# Nanobody design against a DUF4258 domain-containing protein

The target was a DUF4258 domain-containing protein, and the sequence used may represent a single domain of it. Its site spanned a helix, neighbouring strands and several loops, including the stretch near the N-terminus.

Target sequence: MEPTPITDYILTPHAQWELSRRSLSEATIHAILSAPEQRFEVRPGRFVLQSKVVSAHPGKTVLVRVFVDVDRTPAEVVTAYQTSKIAKYWRDDR

Starting binder, a 116-residue nanobody (VHH): EVQLVESGGGLVQAGGSLGLSCSASGLTITTAIMGWYRQAPGKQREFVARISVTGSTGYADTVKGRFTISRDNAKNTVYLQMNSLKPEDTAVYYCSSFSLADGLYWGQGTLVTVSS

Structure prediction before any mutation:
Amino acid sequence: MEPTPITDYILTPHAQWELSRRSLSEATIHAILSAPEQRFEVRPGRFVLQSKVVSAHPGKTVLVRVFVDVDRTPAEVVTAYQTSKIAKYWRDDR
Amino acid sequence: EVQLVESGGGLVQAGGSLGLSCSASGLTITTAIMGWYRQAPGKQREFVARISVTGSTGYADTVKGRFTISRDNAKNTVYLQMNSLKPEDTAVYYCSSFSLADGLYWGQGTLVTVSS
Repeated sequence: MEPTPITDYILTPHAQWELSRRSLSEATIHAILSAPEQRFEVRPGRFVLQSKVVSAHPGKTVLVRVFVDVDRTPAEVVTAYQTSKIAKYWRDDR
Repeated sequence: EVQLVESGGGLVQAGGSLGLSCSASGLTITTAIMGWYRQAPGKQREFVARISVTGSTGYADTVKGRFTISRDNAKNTVYLQMNSLKPEDTAVYYCSSFSLADGLYWGQGTLVTVSS
């Protein structure tokens, strides 16, 4: 089952500040949300959409996780981060 | 500089098949999420297929079972095999690449027209 993408969203000024601090671009958010490898609900109305990507160091795979509140229109990106701890967050059940 | 060049588009009758290619230069395709998107006249560009850095594939629901993404790492080329084509598949098809190191890139697109 392919995860449903999120294409109608905004980033709040706070979310934009957090992403800048973590060196995550809006292009990264778009790439993850338009074609996520996994999507699941972390609490009512909040989803994480995530994909494995290669970091700036070739051969290093990381997980980018994007948190989105979908209980509003447009959806709101809350935060995002990258992590090397893929096994902690990767869901086998999809 | 990253360049993605699509080829293989053309006119095909409904029910037919067509294979698209995306030749990449300036990046190694196994280091990026490679994908196909399409844009029909008057519509937004939409996701079609992706192949992840680990080789796992994903497809839009509208193409599942009919389209297959693959790659040839030796040729640095990504493919989209399209079977059982429908008039609704008519669009310009774009290859994409994404990595944290390089960002997001698009090819120029290749037109696929499916006639009834």

All structures and binding effects here were computed, not measured. Residues are numbered sequentially along each chain, not by an antibody scheme. In each round, a script made one or more swaps in the best binder so far, called the reference.

## Round 1: Thr54Asn

With Thr54Asn in the binder, the complex was predicted to form far less readily. Thr54, in CDR2, had only grazed target Lys52, and the variant could not be placed on the target with confidence. Asparagine trades a branched hydroxyl side chain for an amide, but so faint an original contact did not explain the size of the drop. The starting design remained the reference.

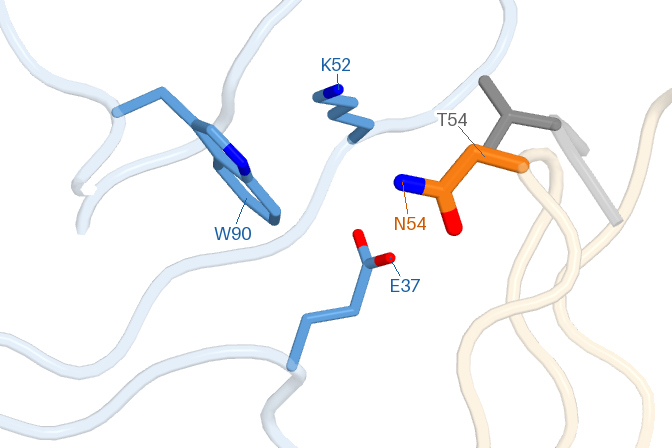
Thr54Asn beside target Glu37, Lys52 and Trp90, with the old side chain in gray, the new one in orange and target residues in blue. Dashes in these pictures mark polar contacts in a single prediction; the text goes by what most predictions agree on, which may be fewer bonds.

## Round 2: Arg50Met

Versus the reference, Arg50Met was predicted to bind far worse. Arg50, in CDR2, had formed a salt bridge with target Glu2, hydrogen-bonded to the backbone of target Pro36 and rested against target Glu37. Methionine is also long and flexible, but has neither the charge nor the hydrogen-bond donors, which may be why no reliable binding mode emerged. The swap was dropped.

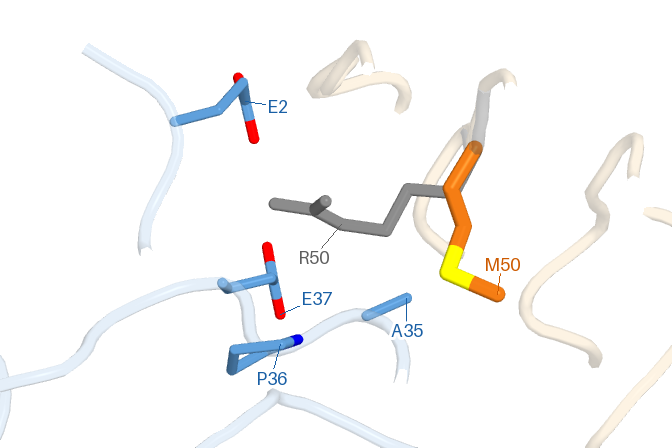
Arg50Met laid onto the earlier design's pose, with target Glu2, Ala35, Pro36 and Glu37.

## Round 3: Ser52Ala

The Ser52Ala swap enhanced predicted affinity for the target. Serine at this CDR2 position had scarcely reached target Glu37, whereas alanine sat against it. Removing the hydroxyl plausibly allowed a closer fit without burying a polar group.

Elsewhere, binder Arg50 gained a hydrogen bond to the backbone of target Ala35, and binder Tyr37 and Leu104 gained packing against target Ser34 and His30, respectively. Hydrogen bonds from binder Ser56 to target Glu37 and from binder Leu100 to target Val54 were absent in this model. The variant became the reference.

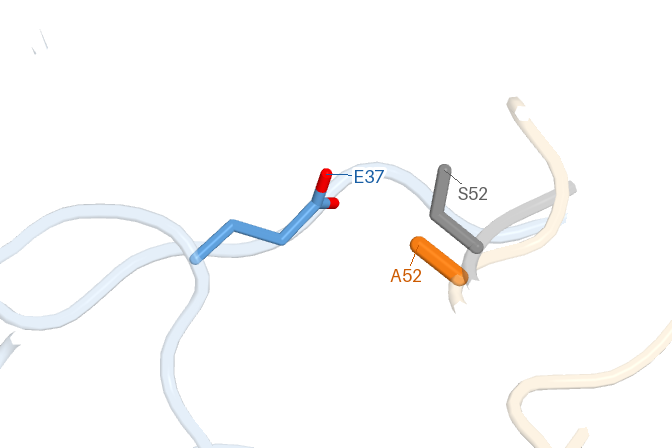
Ser52Ala next to target Glu37.

## Round 4: Ile33Thr + Thr54Gly + Ser99Gln

Following Ile33Thr + Thr54Gly + Ser99Gln, computed affinity decreased sharply from that of the reference. Ile33 in CDR1 had lain against target Val53, while binder Thr54 and Ser99 made only glancing contacts. The variant had no dependable pose. A smaller, more polar threonine may have weakened the hydrophobic contact, and glycine may have loosened CDR2, but the three effects could not be separated. None of the swaps was kept.

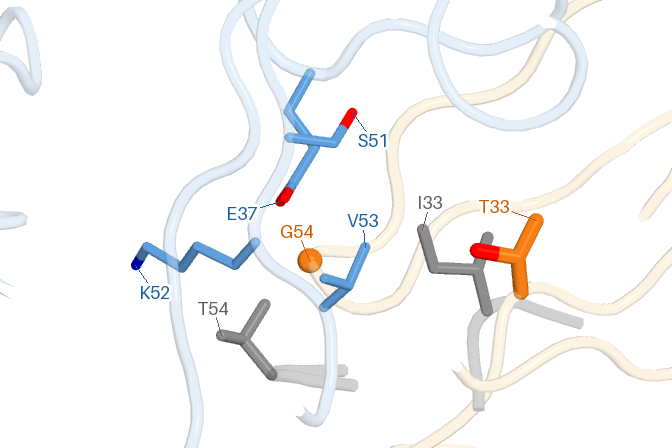
Ile33Thr and Thr54Gly with target Glu37, Ser51, Lys52 and Val53.

## Round 5: Thr31Gln + Ala32Tyr + Ala101Gly

Once the binder carried Thr31Gln + Ala32Tyr + Ala101Gly, its complex was expected to form more readily. In CDR1, Thr31 had packed against target Val54, whereas glutamine only brushed target Val54 and Gly59. Neither residue at binder position 32 held a steady contact. In CDR3, Ala101 had leaned on target Ala56, which glycine merely skimmed.

The edited positions thus touched the target less, so their contacts did not explain the gain. The loops may have let the framework settle differently: binder Tyr37 moved its hydrogen bond from target Ser34 to His30, and binder Phe47 picked up target Ser34. All three swaps entered the reference, with no way to credit any one.

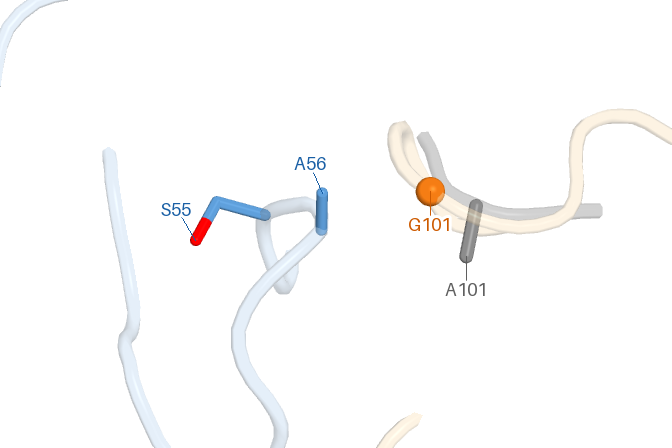
Ala101Gly near target Ser55 and Ala56.

## Round 6: Arg50Asp + Phe98Val + Leu100Glu

Compared with the reference, Arg50Asp + Phe98Val + Leu100Glu was modelled as binding much worse. Binder Arg50 had been hydrogen-bonding to the backbone of target Ala35 and Pro36. In CDR3, Phe98 had covered target Thr28 and Ala31, and Leu100 had nestled among target Thr28, Val53, Ser55, Val64 and Gln82.

No convincing complex was found, and each swap could have contributed. Aspartate brings negative charge toward backbone carbonyls, valine covers less surface than a phenyl ring, and glutamate puts a charge on a partly hydrophobic patch. The set was discarded.

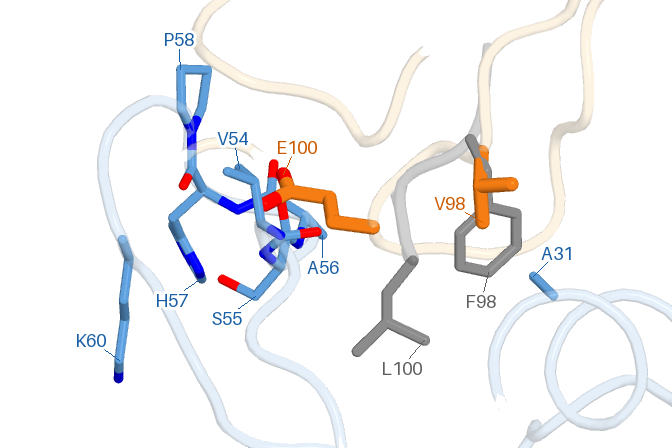
Leu100Glu and Phe98Val laid onto the earlier design's pose, with target residues including Ala31, Val54, Ser55 and Ala56.

## Round 7: Arg50Lys

The Arg50Lys swap greatly reduced predicted affinity and was not kept. Lysine preserved the positive charge, yet the binder's placement became uncertain. Charge alone therefore seemed insufficient. Arginine's flat guanidinium group can donate hydrogen bonds over a wider span than lysine's single amine, which probably suited the adjacent backbone carbonyls of target Ala35 and Pro36.

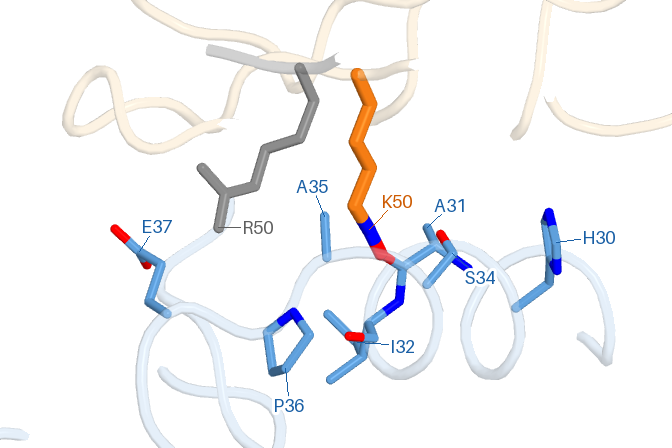
Arg50Lys with target residues including His30, Ser34, Ala35, Pro36 and Glu37.

## Round 8: Ser99Gly

Relative to the reference, modelled affinity decreased after Ser99Gly. Ser99 in CDR3 had only lightly touched target Val54. Glycine formed a backbone hydrogen bond to target Thr28, and binder Phe98 gained contact with target Ala27. However, binder Tyr37 lost its hold on target His30, and binder Ser56 lost a hydrogen bond to target Glu37, present again in the reference. Those losses, or the cost of ordering a more flexible loop, may have outweighed the gains. Serine stayed.

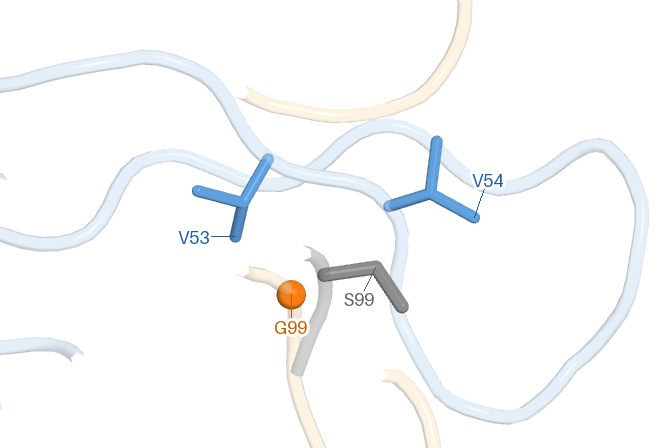
Ser99Gly beside target Val53 and Val54.

## Round 9: Gly58Tyr

With Gly58Tyr, the complex was predicted to form much less readily. Gly58 in CDR2 had made marginal contact with target Glu2, and the tyrosine variant gave no trustworthy pose. There may have been too little room for a ring near the target's N-terminus, or the binder's backbone may have needed glycine's freedom. The reference was unchanged.

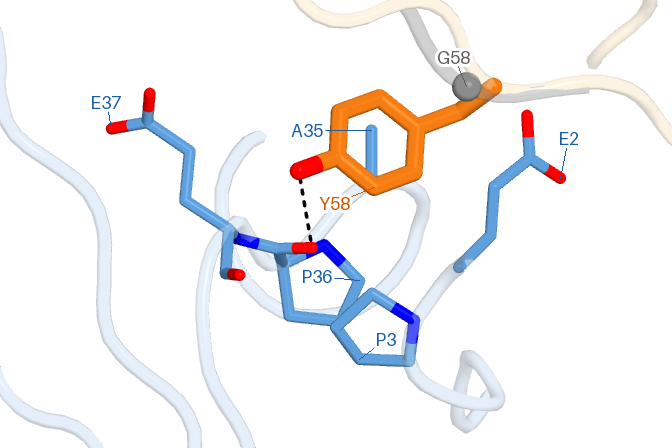
Gly58Tyr with target Glu2, Pro3, Ala35, Pro36 and Glu37.

## Round 10: Ile29Val

Versus the reference, Ile29Val was computed to bind far worse. Neither residue at this CDR1 position had lasting contact with the target. Even so, binder Val53 came away from target Lys52, binder Ser56 lost its hydrogen bond to target Glu37, and binder Lys64 lost a salt bridge with target Glu2. Removing one carbon might have altered the nanobody's internal packing, but direct contacts offered no explanation. Isoleucine was retained.

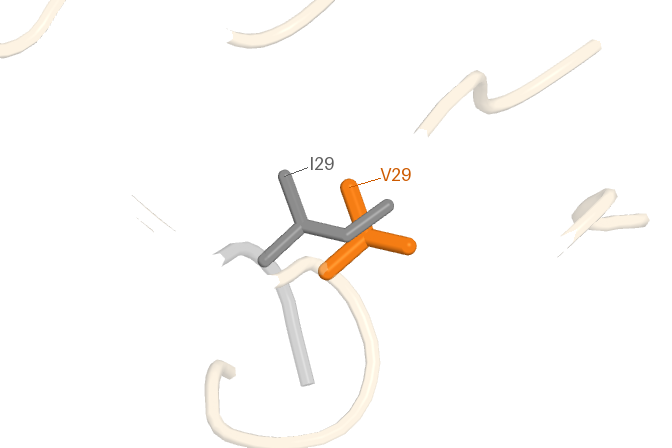
Ile29Val, with no target residue close enough to be drawn.

## Round 11: Arg50Gly

The Arg50Gly swap strongly reduced expected affinity. The hydrogen bonds to the backbone of target Ala35 and Pro36 vanished, leaving only a slight touch on Ala35. Binder Phe47 also lost target Ala35, and binder Val53 and Thr54 lost target Lys52. New contacts between binder Thr54 and target Glu37 apparently did not compensate, and the spread of losses suggested that arginine helped position its neighbours. The swap was dropped.

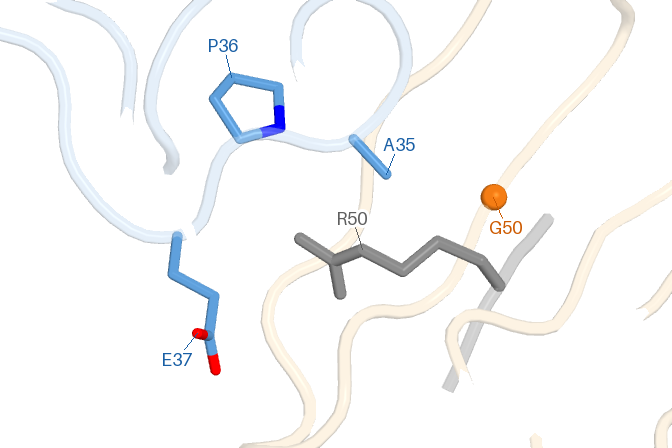
Arg50Gly near target Ala35, Pro36 and Glu37.

## Round 12: Arg50Leu

Following Arg50Leu, predicted affinity fell below that of the reference. The binder shifted, with leucine resting on target Ala31 and binder Phe47 moving from target Ala35 to His30. CDR2 lost packing against target Lys52 and gained a backbone hydrogen bond to target Glu37. The new hydrophobic contact may explain why the penalty was milder than for the other Arg50 replacements, but leucine's side chain could not supply arginine's hydrogen bonds. Arginine stayed.

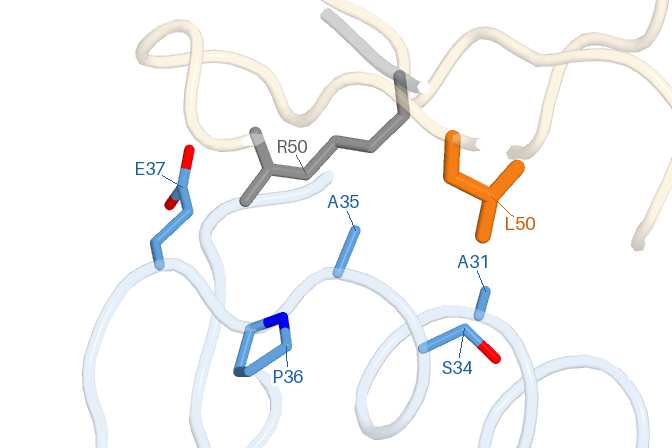
Arg50Leu with target Ala31, Ser34, Ala35, Pro36 and Glu37.

## Round 13: Ala52Leu + Gly58Arg + Leu104Phe

When the binder took Ala52Leu + Gly58Arg + Leu104Phe, the complex was expected to form far less readily. In CDR2, Ala52 had sat against target Glu37 and Gly58 had just reached target Glu2, while Leu104 in CDR3 had no persistent contact. The variant could not be positioned reliably. All three swaps added bulk, and crowding at position 58 would agree with Gly58Tyr, although no single cause was isolated. None was carried forward.

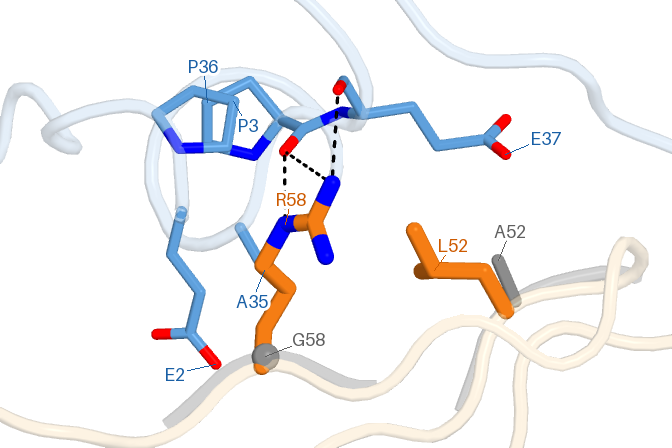
Gly58Arg and Ala52Leu with target Glu2, Pro3, Ala35, Pro36 and Glu37.

## Round 14: Tyr59His

Against the reference, Tyr59His was predicted to bind better. Tyr59 in CDR2 had by then only a faint contact with target Glu2. Histidine hydrogen-bonded to that residue through both backbone and side chain, and binder Lys64 gained packing against it. The smaller ring, with its nitrogen donor, probably fitted this acidic spot more easily. The variant became the reference.

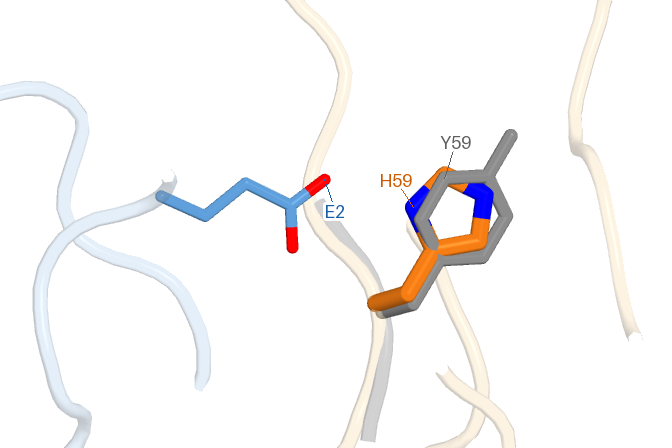
Tyr59His next to target Glu2.

## Round 15: Thr54Asn

The Thr54Asn swap enhanced computed affinity and joined the reference. Binder Thr54 had hydrogen-bonded to target Glu37 and packed against both Glu37 and Lys52. Asparagine kept the Glu37 packing and bonded to it through its backbone. The pose also shifted: binder Tyr32 reached target Val54, and binder Phe47 and Arg50 engaged target His30. Binder Tyr37 gave up target His30, and binder Phe47 left target Ala35.

The same swap had been strongly disfavoured in round 1. The intervening changes presumably made this new arrangement accessible, though which of them mattered was not established.

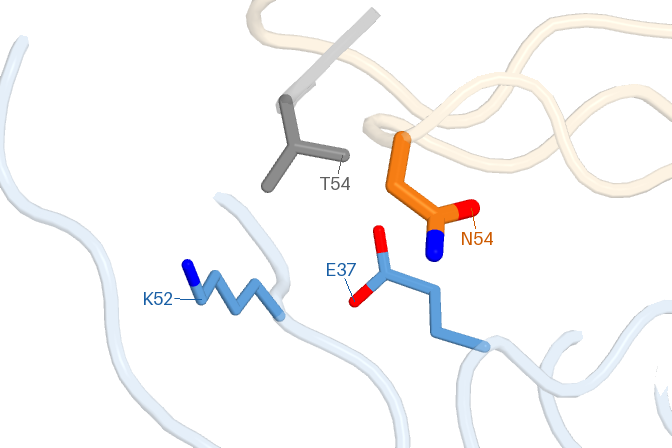
Thr54Asn beside target Glu37 and Lys52.

## Round 16: Asn54Gln

After Asn54Gln, predicted affinity decreased relative to the reference. Glutamine, one methylene longer, preserved the backbone hydrogen bond and packing with target Glu37 and also reached target Lys52 and Trp90. The contacts did not account for the decline, though a longer side chain may cost more to hold in place. Asparagine was retained.

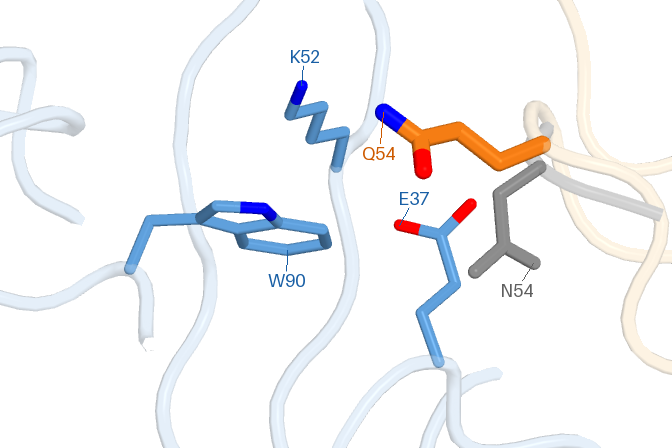
Asn54Gln with target Glu37, Lys52 and Trp90.

## Final design: Thr31Gln + Ala32Tyr + Ser52Ala + Thr54Asn + Tyr59His + Ala101Gly

The best design was the reference set in round 15. It was predicted to bind far better than the start, with a confidently modelled interface.

Final sequence: EVQLVESGGGLVQAGGSLGLSCSASGLTITQYIMGWYRQAPGKQREFVARIAVNGSTGHADTVKGRFTISRDNAKNTVYLQMNSLKPEDTAVYYCSSFSLGDGLYWGQGTLVTVSS

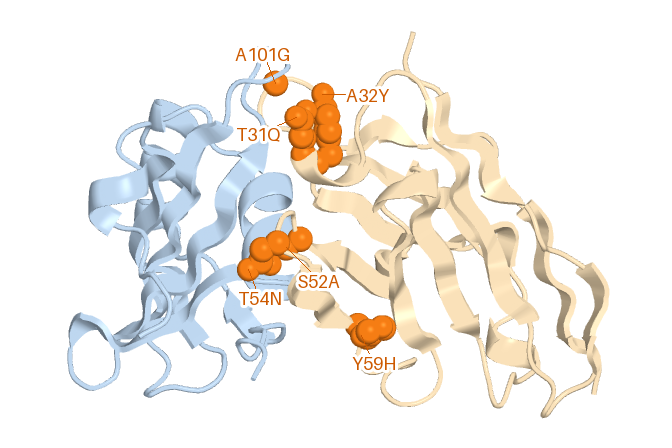
The whole final complex, with the target in pale blue, the binder in pale orange and the side chains that differ from the start as orange spheres.

## What the predictions favoured for this target

The predictions favoured hydrophobic side chains over the target's helix and adjoining strands. In the final model, binder Phe98 covered target Ala27, Thr28, Ala31 and Val53. Binder Leu100 lay against a patch that included target Val53 and Val64, and paired backbones with target Val54. Binder Ile33 and Tyr32 added packing on target Val53 and Val54, respectively. These four positions were changed only in combinations, so their individual importance was inferred mainly from contacts.

At binder position 50, arginine was preferred to every replacement, lysine included, probably for its ability to donate several hydrogen bonds. Its final partners in those bonds were target His30 and Ser34.

Around target Glu37, the models favoured a compact CDR2, with alanine at 52 and backbone hydrogen bonds from binder Val53 and Asn54. Asparagine outperformed threonine only in the later background. Histidine was favoured at binder position 59, although in the final pose it was binder Thr57 that hydrogen-bonded to target Glu2.

The predictions argued against bulk at binder position 58, shortening Ile29, glycine at 99 and lengthening Asn54. More tentatively, they disfavoured smaller or more polar residues at binder positions 33, 98 and 100.